# Designing a minibinder against single-stranded DNA-binding protein

The target was the single-stranded DNA-binding protein of Enterobacterales.

Target sequence: MNKPEMRKAKSIRITTSGMVIKAPERVKTATGKVMATMTIQAESDKRSPYPLKIVAFDINALELMTCQKGNKVTATGRYEWFNGYQLTGAQIVTG

Starting binder sequence: SKIMSLKRAIRELKKLLKKADKLSNKKLVKKAVAIHKEQTRVNPEALMNLMPVFAQIVDADSKREIKRLIRKLIRRVKKELKKEIKKAQ

Structure prediction before any mutation:
């Protein structure tokens, strides 16, 4: 029963841009921690655009909720695979 | 410093109110949220206490309501500032 679990052991922070293709959704928790997600069509120099889920918490989640489908956004976060590619702990880059 | 961060937030929110009519509703809300992002590491307790007002601002449907809620936010930030000054005494 002592098998090591294989996990994505590292993640990097990336900054990427794209059009919002799935509107932000807010998720409340019992502890009051606010979570929001949205999906962008992420642009890349190295491959065709791809769907990327953006996951943010607290004030960054509320910032996500200010976005709309069709908006072009730039976001930074930890690039991870979890049943699809996503940026976790993400925030919108405002300059 | 927590005190300086809260004072700065008040100044910036007042400045934002003065130009609110020149901004779209969406941009006004984004700027209000952005003013407080820097407090995440310096003053997480104050940010948590302000979250209900931020949620109302994000949900607001009119410029008038957004401006009303930013004034409410300024009052709440001032309350947090008083708490921090008292702790420092």
């Amino acid at each position: 029963m002592n098998k090591p679990e294989m996990r994505k052991a590292k993640s990097i922070r990336i900054t990427t841009s794209g059009m919002v293709i799935k509107a932000p959704e807010r998720v409340k928790t019992a502890t009051g921690k606010v979570m929001a997600t949205m999906t962008i069509q992420a642009e890349s120099d190295k491959r065709s655009p791809y769907p990327l889920k953006i996951v943010a918490f607290d004030i960054n989640a509320l910032e996500l909720m200010t976005c709309q489908k069709g908006n072009k956004v730039t976001a930074t976060g930890r690039y991870e695979w979890f049943n699809g590619y996503q940026l976790t702990g993400a925030q919108i880059v405002t300059g | 410093s927590k005190i300086m961060s809260l004072k700065r937030a008040i100044r910036e929110l007042k400045k934002l109110l003065k130009k609110a009519d020149k901004l779209s509703n969406k941009k006004l809300v984004k700027k209000a949220v952005a003013i407080h992002k820097e407090q995440t590491r310096v003053n997480p307790e104050a940010l948590m206490n302000l979250m209900p007002v931020f949620a109302q601002i994000v949900d607001a449907d009119s410029k008038r309501e957004i401006k009303r809620l930013i004034r409410k936010l300024i009052r709440r930030v001032k309350k947090e500032l008083k708490k921090e000054i008292k702790k420092a005494q």

All structures, and the binding outcomes judged from their interfaces, were computed rather than measured.

## The salt bridges to target R26 and E63

The first variant introduced D59G into the starting binder, which served as the template, meaning the best design so far. Binder D59, on helix 3, had formed a salt bridge with target R26. The mutation was predicted to impair binding, and the variant could not be placed reliably on the target. Glycine has no side chain to pair with arginine, so this template may have depended on the lost attraction.

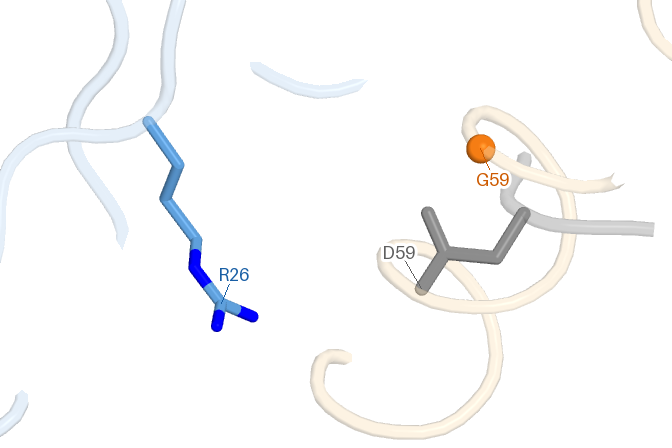
Binder mutation D59G beside target R26, with the old side chain in gray, the new residue in orange and the target in blue. In every panel, a dashed line is a polar contact in that particular model; the discussion ignores those that don't recur across predictions.

On helix 2, K37T replaced a binder lysine that lay against target I59 and E63, formed a salt bridge with E63 and hydrogen-bonded to the backbone of target I92. This variant ranked worse than the template. No dependable model of the complex emerged, but threonine is short and uncharged, and probably could not reproduce those polar interactions.

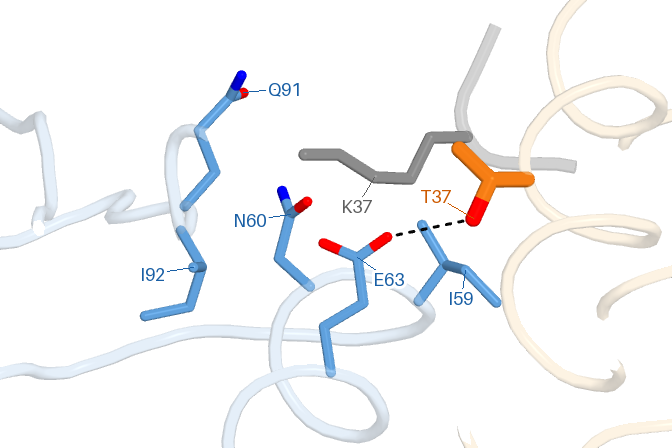
Binder mutation K37T, with target I59, E63 and I92.

K37W put a large aromatic ring in place of the same lysine, the binder's link to target E63 and the I92 backbone. The result was a poorer predicted binder whose position on the target was uncertain. Tryptophan offers ample nonpolar surface but no positive charge, which suggested that bulk could not substitute for a flexible chain ending in an amino group.

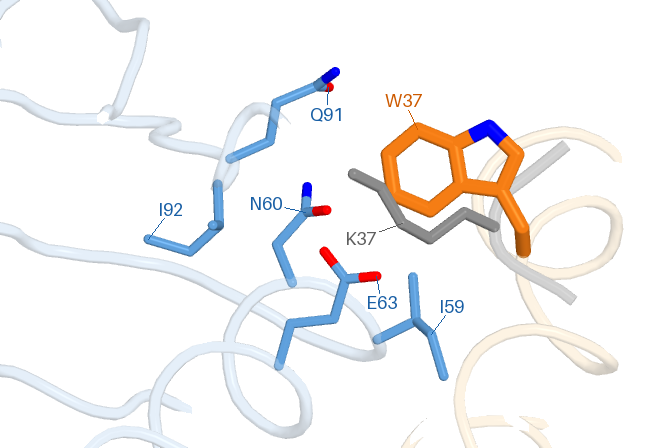
Binder mutation K37W among target I59, N60, E63, Q91 and I92.

M51E altered a methionine on binder helix 3 that nestled among target V34, D58, I59 and L62. The mutation was predicted to destabilize the complex, and no clear binding arrangement was found. A carboxylate is costly to bury among nonpolar side chains, and here it may also have been repelled by target D58.

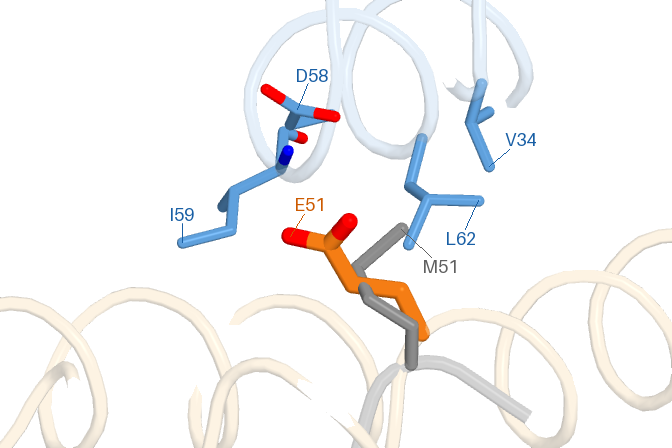
Binder mutation M51E, with target V34, D58, I59 and L62.

With K37S, a small hydroxyl-bearing residue replaced the binder lysine that contacted target I59, E63 and I92. This variant was predicted to bind worse. Its contacts could not be assigned with confidence, although serine presumably lacked both the reach to meet the target backbone and the charge to pair with E63.

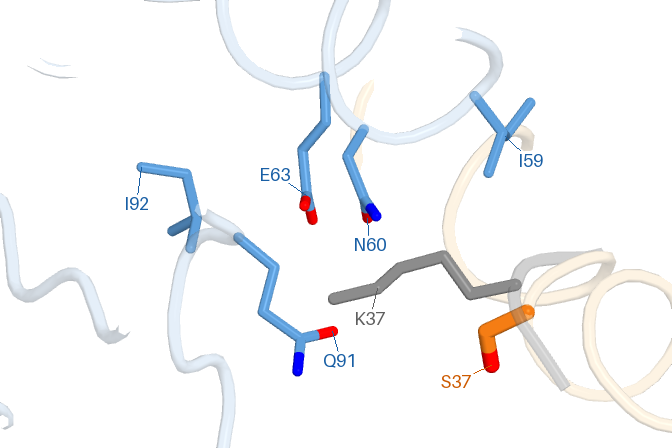
The K37S binder laid onto the template's pose, with target I59, E63 and I92.

## Around target I59

L47N exchanged a leucine on binder helix 3, which rested against target I59, for a polar residue of similar size. Predicted binding was essentially unchanged, and the template was retained. Binder N47 made no consistent contact with the target, and binder F54 lost its contact with I59, while binder H36 gained one. This redistribution of packing may have compensated for the missing leucine.

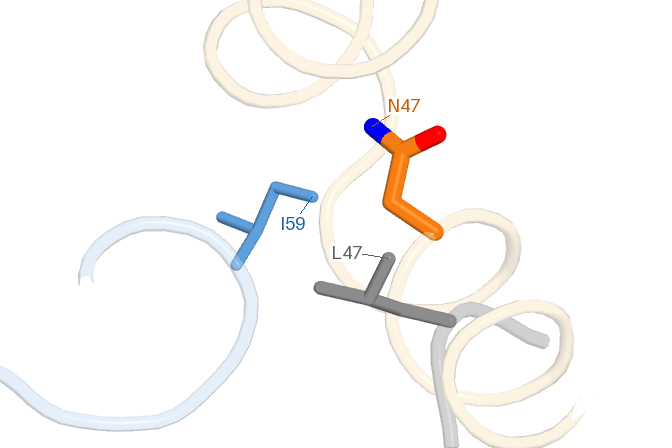
Binder mutation L47N next to target I59.

K37N placed a neutral amide where the binder lysine had run alongside target I59 and bonded to E63 and the I92 backbone. The variant ranked worse, with no well-defined placement on the target. Asparagine can donate hydrogen bonds, so that ability alone seemed insufficient without the length and charge of lysine.

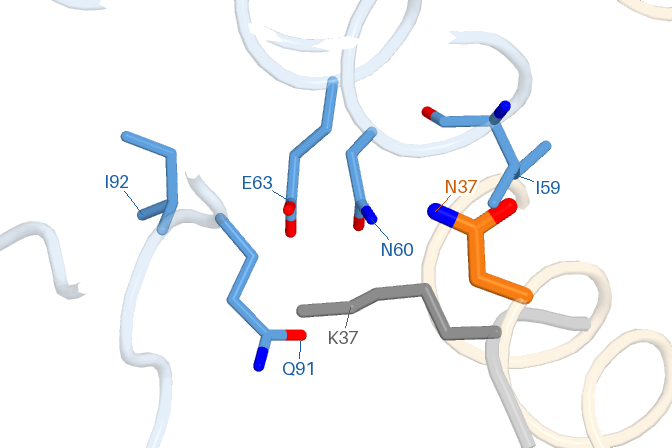
The K37N binder superimposed on the template's pose, with target I59, E63 and I92.

## The edges near target R26 and T66

D59F substituted an aromatic ring for the binder aspartate that paired with target R26. It gave a poorer predicted binder, and the modelled complex was too uncertain to interpret. Because glycine and phenylalanine differ so much in size, their shared loss of a polar, charged side chain was a plausible explanation in this template.

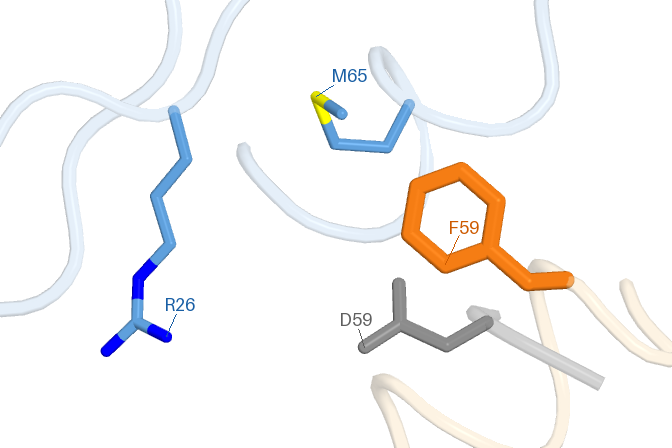
Binder mutation D59F, with target R26 and M65.

K26L changed a lysine on binder helix 2 that only grazed target T66, Q68 and N71. The variant ranked about level with the template and was not carried forward. The leucine settled against target T66, but a small nonpolar contact at this polar edge apparently added little.

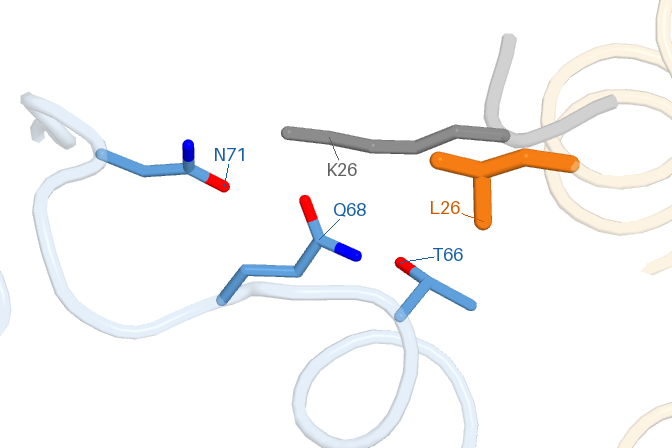
Binder mutation K26L near target T66, Q68 and N71.

## The patch around target K28 and V34

A55E lengthened and charged a residue on binder helix 3 that had made only glancing contact with target R26 and L62. The mutation was predicted to improve binding, and this variant became the template. Binder E55 formed a salt bridge with target K28 and lay against target V34 and L62, while binder K30 gained a hydrogen bond to target T66. Glutamate probably suited the site because its methylene groups could cover nonpolar surface while its carboxylate reached the basic residues nearby.

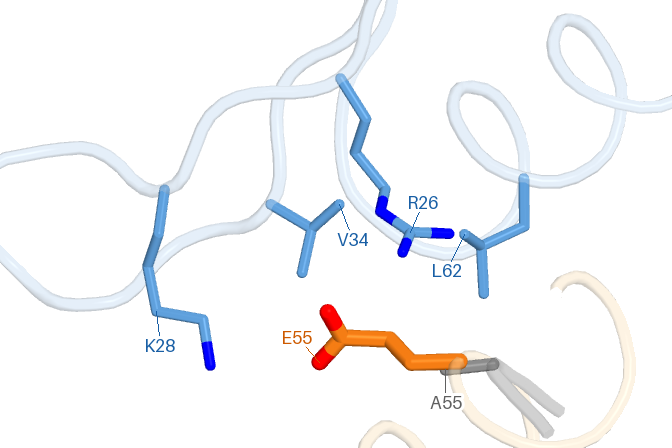
Binder mutation A55E, with target R26, K28, V34 and L62.

E55Y then replaced that glutamate, the partner of target K28, V34 and L62, with tyrosine. This variant ranked far worse than the new template, and no trustworthy arrangement of the two proteins was obtained. The negative charge was gone, and the rigid ring may also have been hard to accommodate, which could account for the size of the drop.

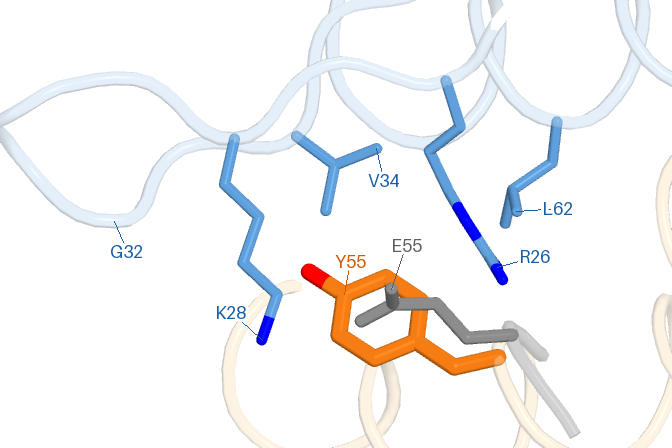
Binder mutation E55Y among target R26, K28, G32, V34 and L62.

## The polar site at target E63

In the template carrying A55E, binder K37 still lay against target E63, paired with its charge and hydrogen-bonded to the target I92 backbone. Mutating it to tyrosine, K37Y, was predicted to impair binding. The tyrosine hydrogen-bonded to target N60, E63 and Q91 and pressed against the latter two, while binder T40 met target I59. However, the salt bridge and backbone bond disappeared, as did the contacts of binder K30 with target T66 and binder E55 with target L62. Neutral hydrogen bonds apparently did not repay these losses.

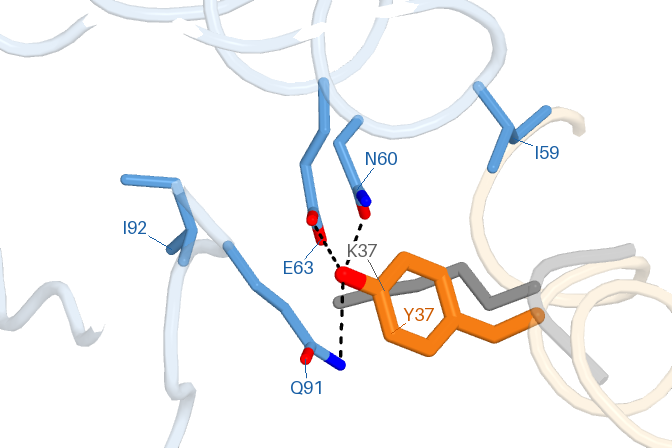
Binder mutation K37Y, with target N60, E63, Q91 and I92.

## The surface spanning target V34, I59 and L62

E55L introduced a nonpolar side chain where the binder glutamate had paired with target K28 and covered V34 and L62. The variant was predicted to bind worse. Leucine contacted target R26 and V34, and binder V33 reached target L62, but the salt bridge was lost along with the hydrogen bond from binder K30 to target T66. Packing alone thus seemed unable to replace the acidic group.

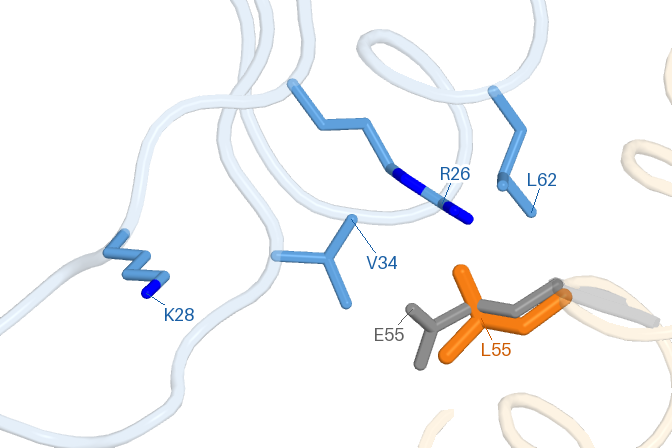
Binder mutation E55L beside target R26, K28, V34 and L62.

F54L trimmed an aromatic residue on binder helix 3 that leaned on target I59. The variant was a better predicted binder and became the template, now carrying A55E and F54L. Binder L54 only brushed target I59 and L62, whereas binder V33 gained a contact with L62. The smaller side chain may have let its neighbors fit more closely against the target helix, making the benefit indirect.

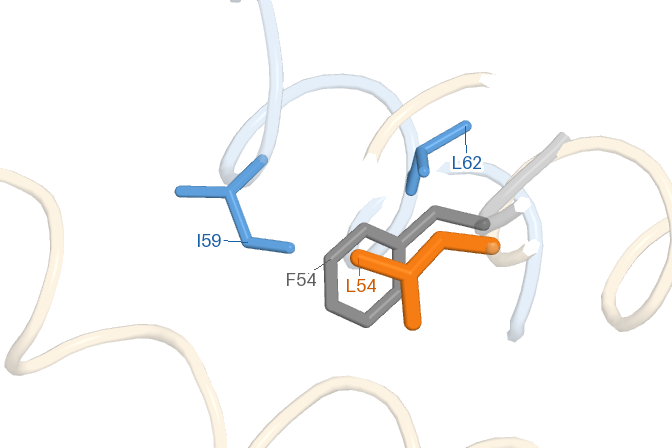
Binder mutation F54L, with target I59 and L62.

E55R reversed the charge of the binder glutamate, which in this template paired with target R26 and still touched V34 and L62. The mutation was predicted to destabilize the complex. Arginine kept the contact with L62 but brought its positive charge close to R26. Repulsion was a likely contributor, consistent with a preference for an acidic residue here.

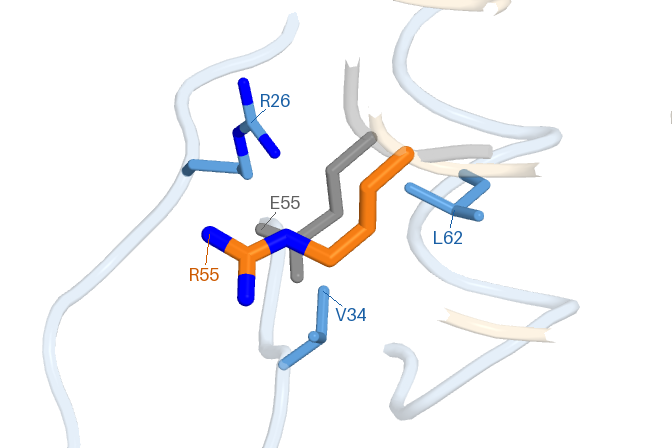
Binder mutation E55R near target R26, V34 and L62.

H36M replaced a histidine on binder helix 2 that had only marginal contact with target I59. This variant ranked better, so H36M joined A55E and F54L in the template. The methionine had no persistent contact with the target, leaving the gain unexplained by the interface. Methionine generally favors helices more than histidine does, so an effect within the binder was one possibility.

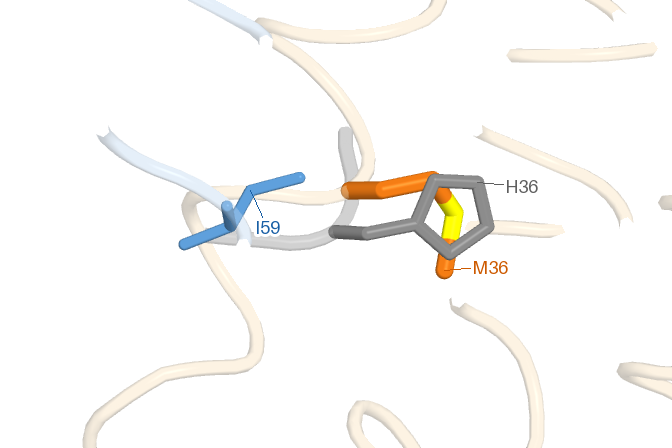
Binder mutation H36M beside target I59.

## Binder helix 3 opposite target R26 and M65

D59P put proline in place of the binder aspartate, which still formed its salt bridge with target R26. The variant was predicted to bind about as well as the template, which was kept. Proline made no lasting target contact, and binder V33 lost its contact with target L62. Given the earlier results for D59G and D59F, the mutations adopted since may have made the salt bridge dispensable, although the substituted residues also differed.

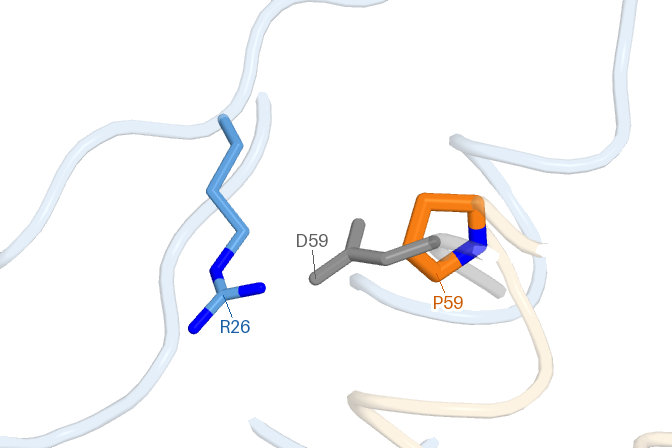
Binder mutation D59P, with target R26.

D59N preserved the approximate shape of that aspartate while removing the charge that paired with target R26. The ranking hardly moved, and the template again stayed. Asparagine did not engage the target consistently, and the contacts of binder V33 with target L62 and binder E55 with target V34 were lost. The result supported the inference that this template did not need a charge at position 59.

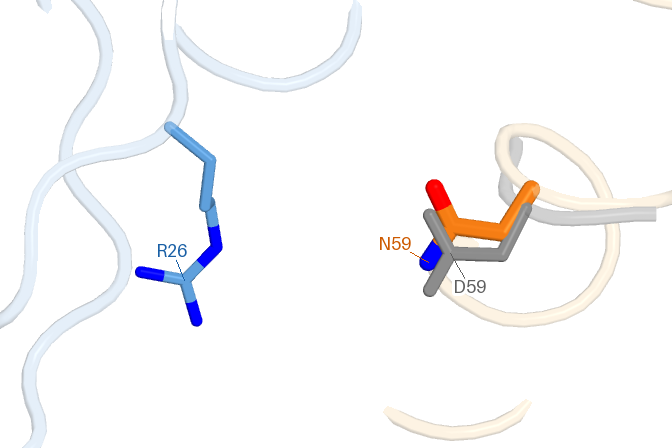
Binder mutation D59N next to target R26.

V58Y enlarged a valine on binder helix 3 that sat against target L62 and M65. A poorer predicted binder resulted. Tyrosine touched target R26 and M65 and hydrogen-bonded to the M65 backbone, but it gave up the contact with L62, and binder K30 lost its hydrogen bond to target T66. The ring may have shifted the binder away from the fit that the compact valine allowed.

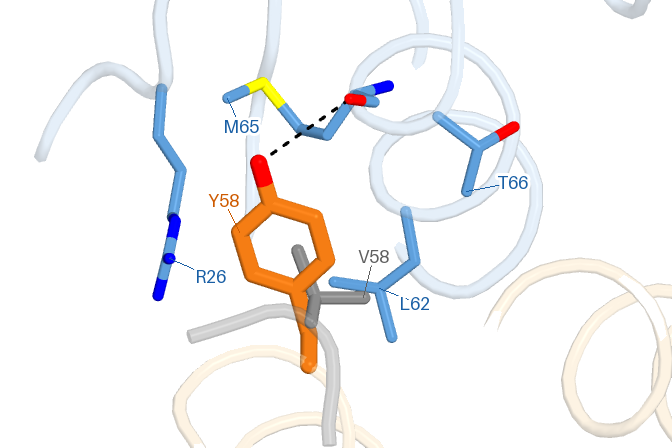
Binder mutation V58Y among target R26, L62, M65 and T66.

## The interface as a whole

The best design combined H36M, F54L and A55E. It ranked far better than the starting binder, and its interface was predicted with confidence.

Final binder sequence: SKIMSLKRAIRELKKLLKKADKLSNKKLVKKAVAIMKEQTRVNPEALMNLMPVLEQIVDADSKREIKRLIRKLIRRVKKELKKEIKKAQ

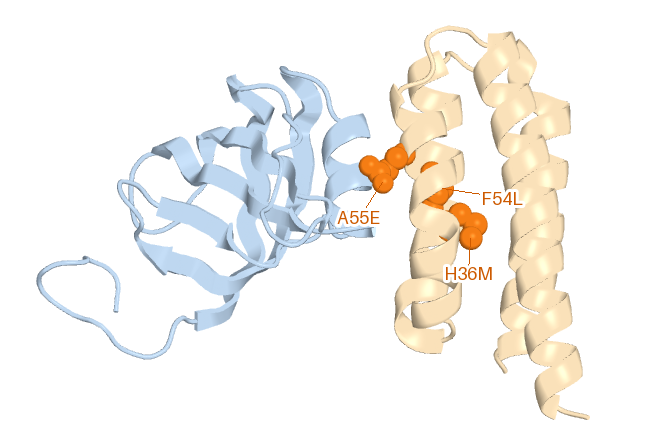
The whole final complex, with the target in pale blue, the binder in pale orange and the side chains that differ from the start as orange spheres.

The predictions favored a binder that covered target I59 and L62 and their surroundings with nonpolar side chains, chiefly binder V33, M51 and V58. A negative charge at binder position 51 and a bulky ring at 58 were both disfavored. Beside this center, leucine was preferred to phenylalanine at 54 and methionine to histidine at 36, although neither made much direct contact with the target.

Around the nonpolar center, the predictions favored complementary charges. Binder position 37 called for lysine, which reached both target E63 and the I92 backbone, and every replacement tried there ranked worse. Binder position 55 called for glutamate rather than an aromatic, aliphatic or basic residue, probably because target R26 and K28 lay nearby, although in the final model it retained only its packing against target V34 and L62. The hydrogen bond from binder K30 to target T66 accompanied the better designs but was never tested alone.

Binder positions 26 and 47 tolerated the mutations tried, as did 59 in the final template. Overall, the predictions favored keeping K37, E55 and a closely fitting nonpolar center, and avoiding aromatic rings at 37, 55 and 58, even where they offered new hydrogen bonds.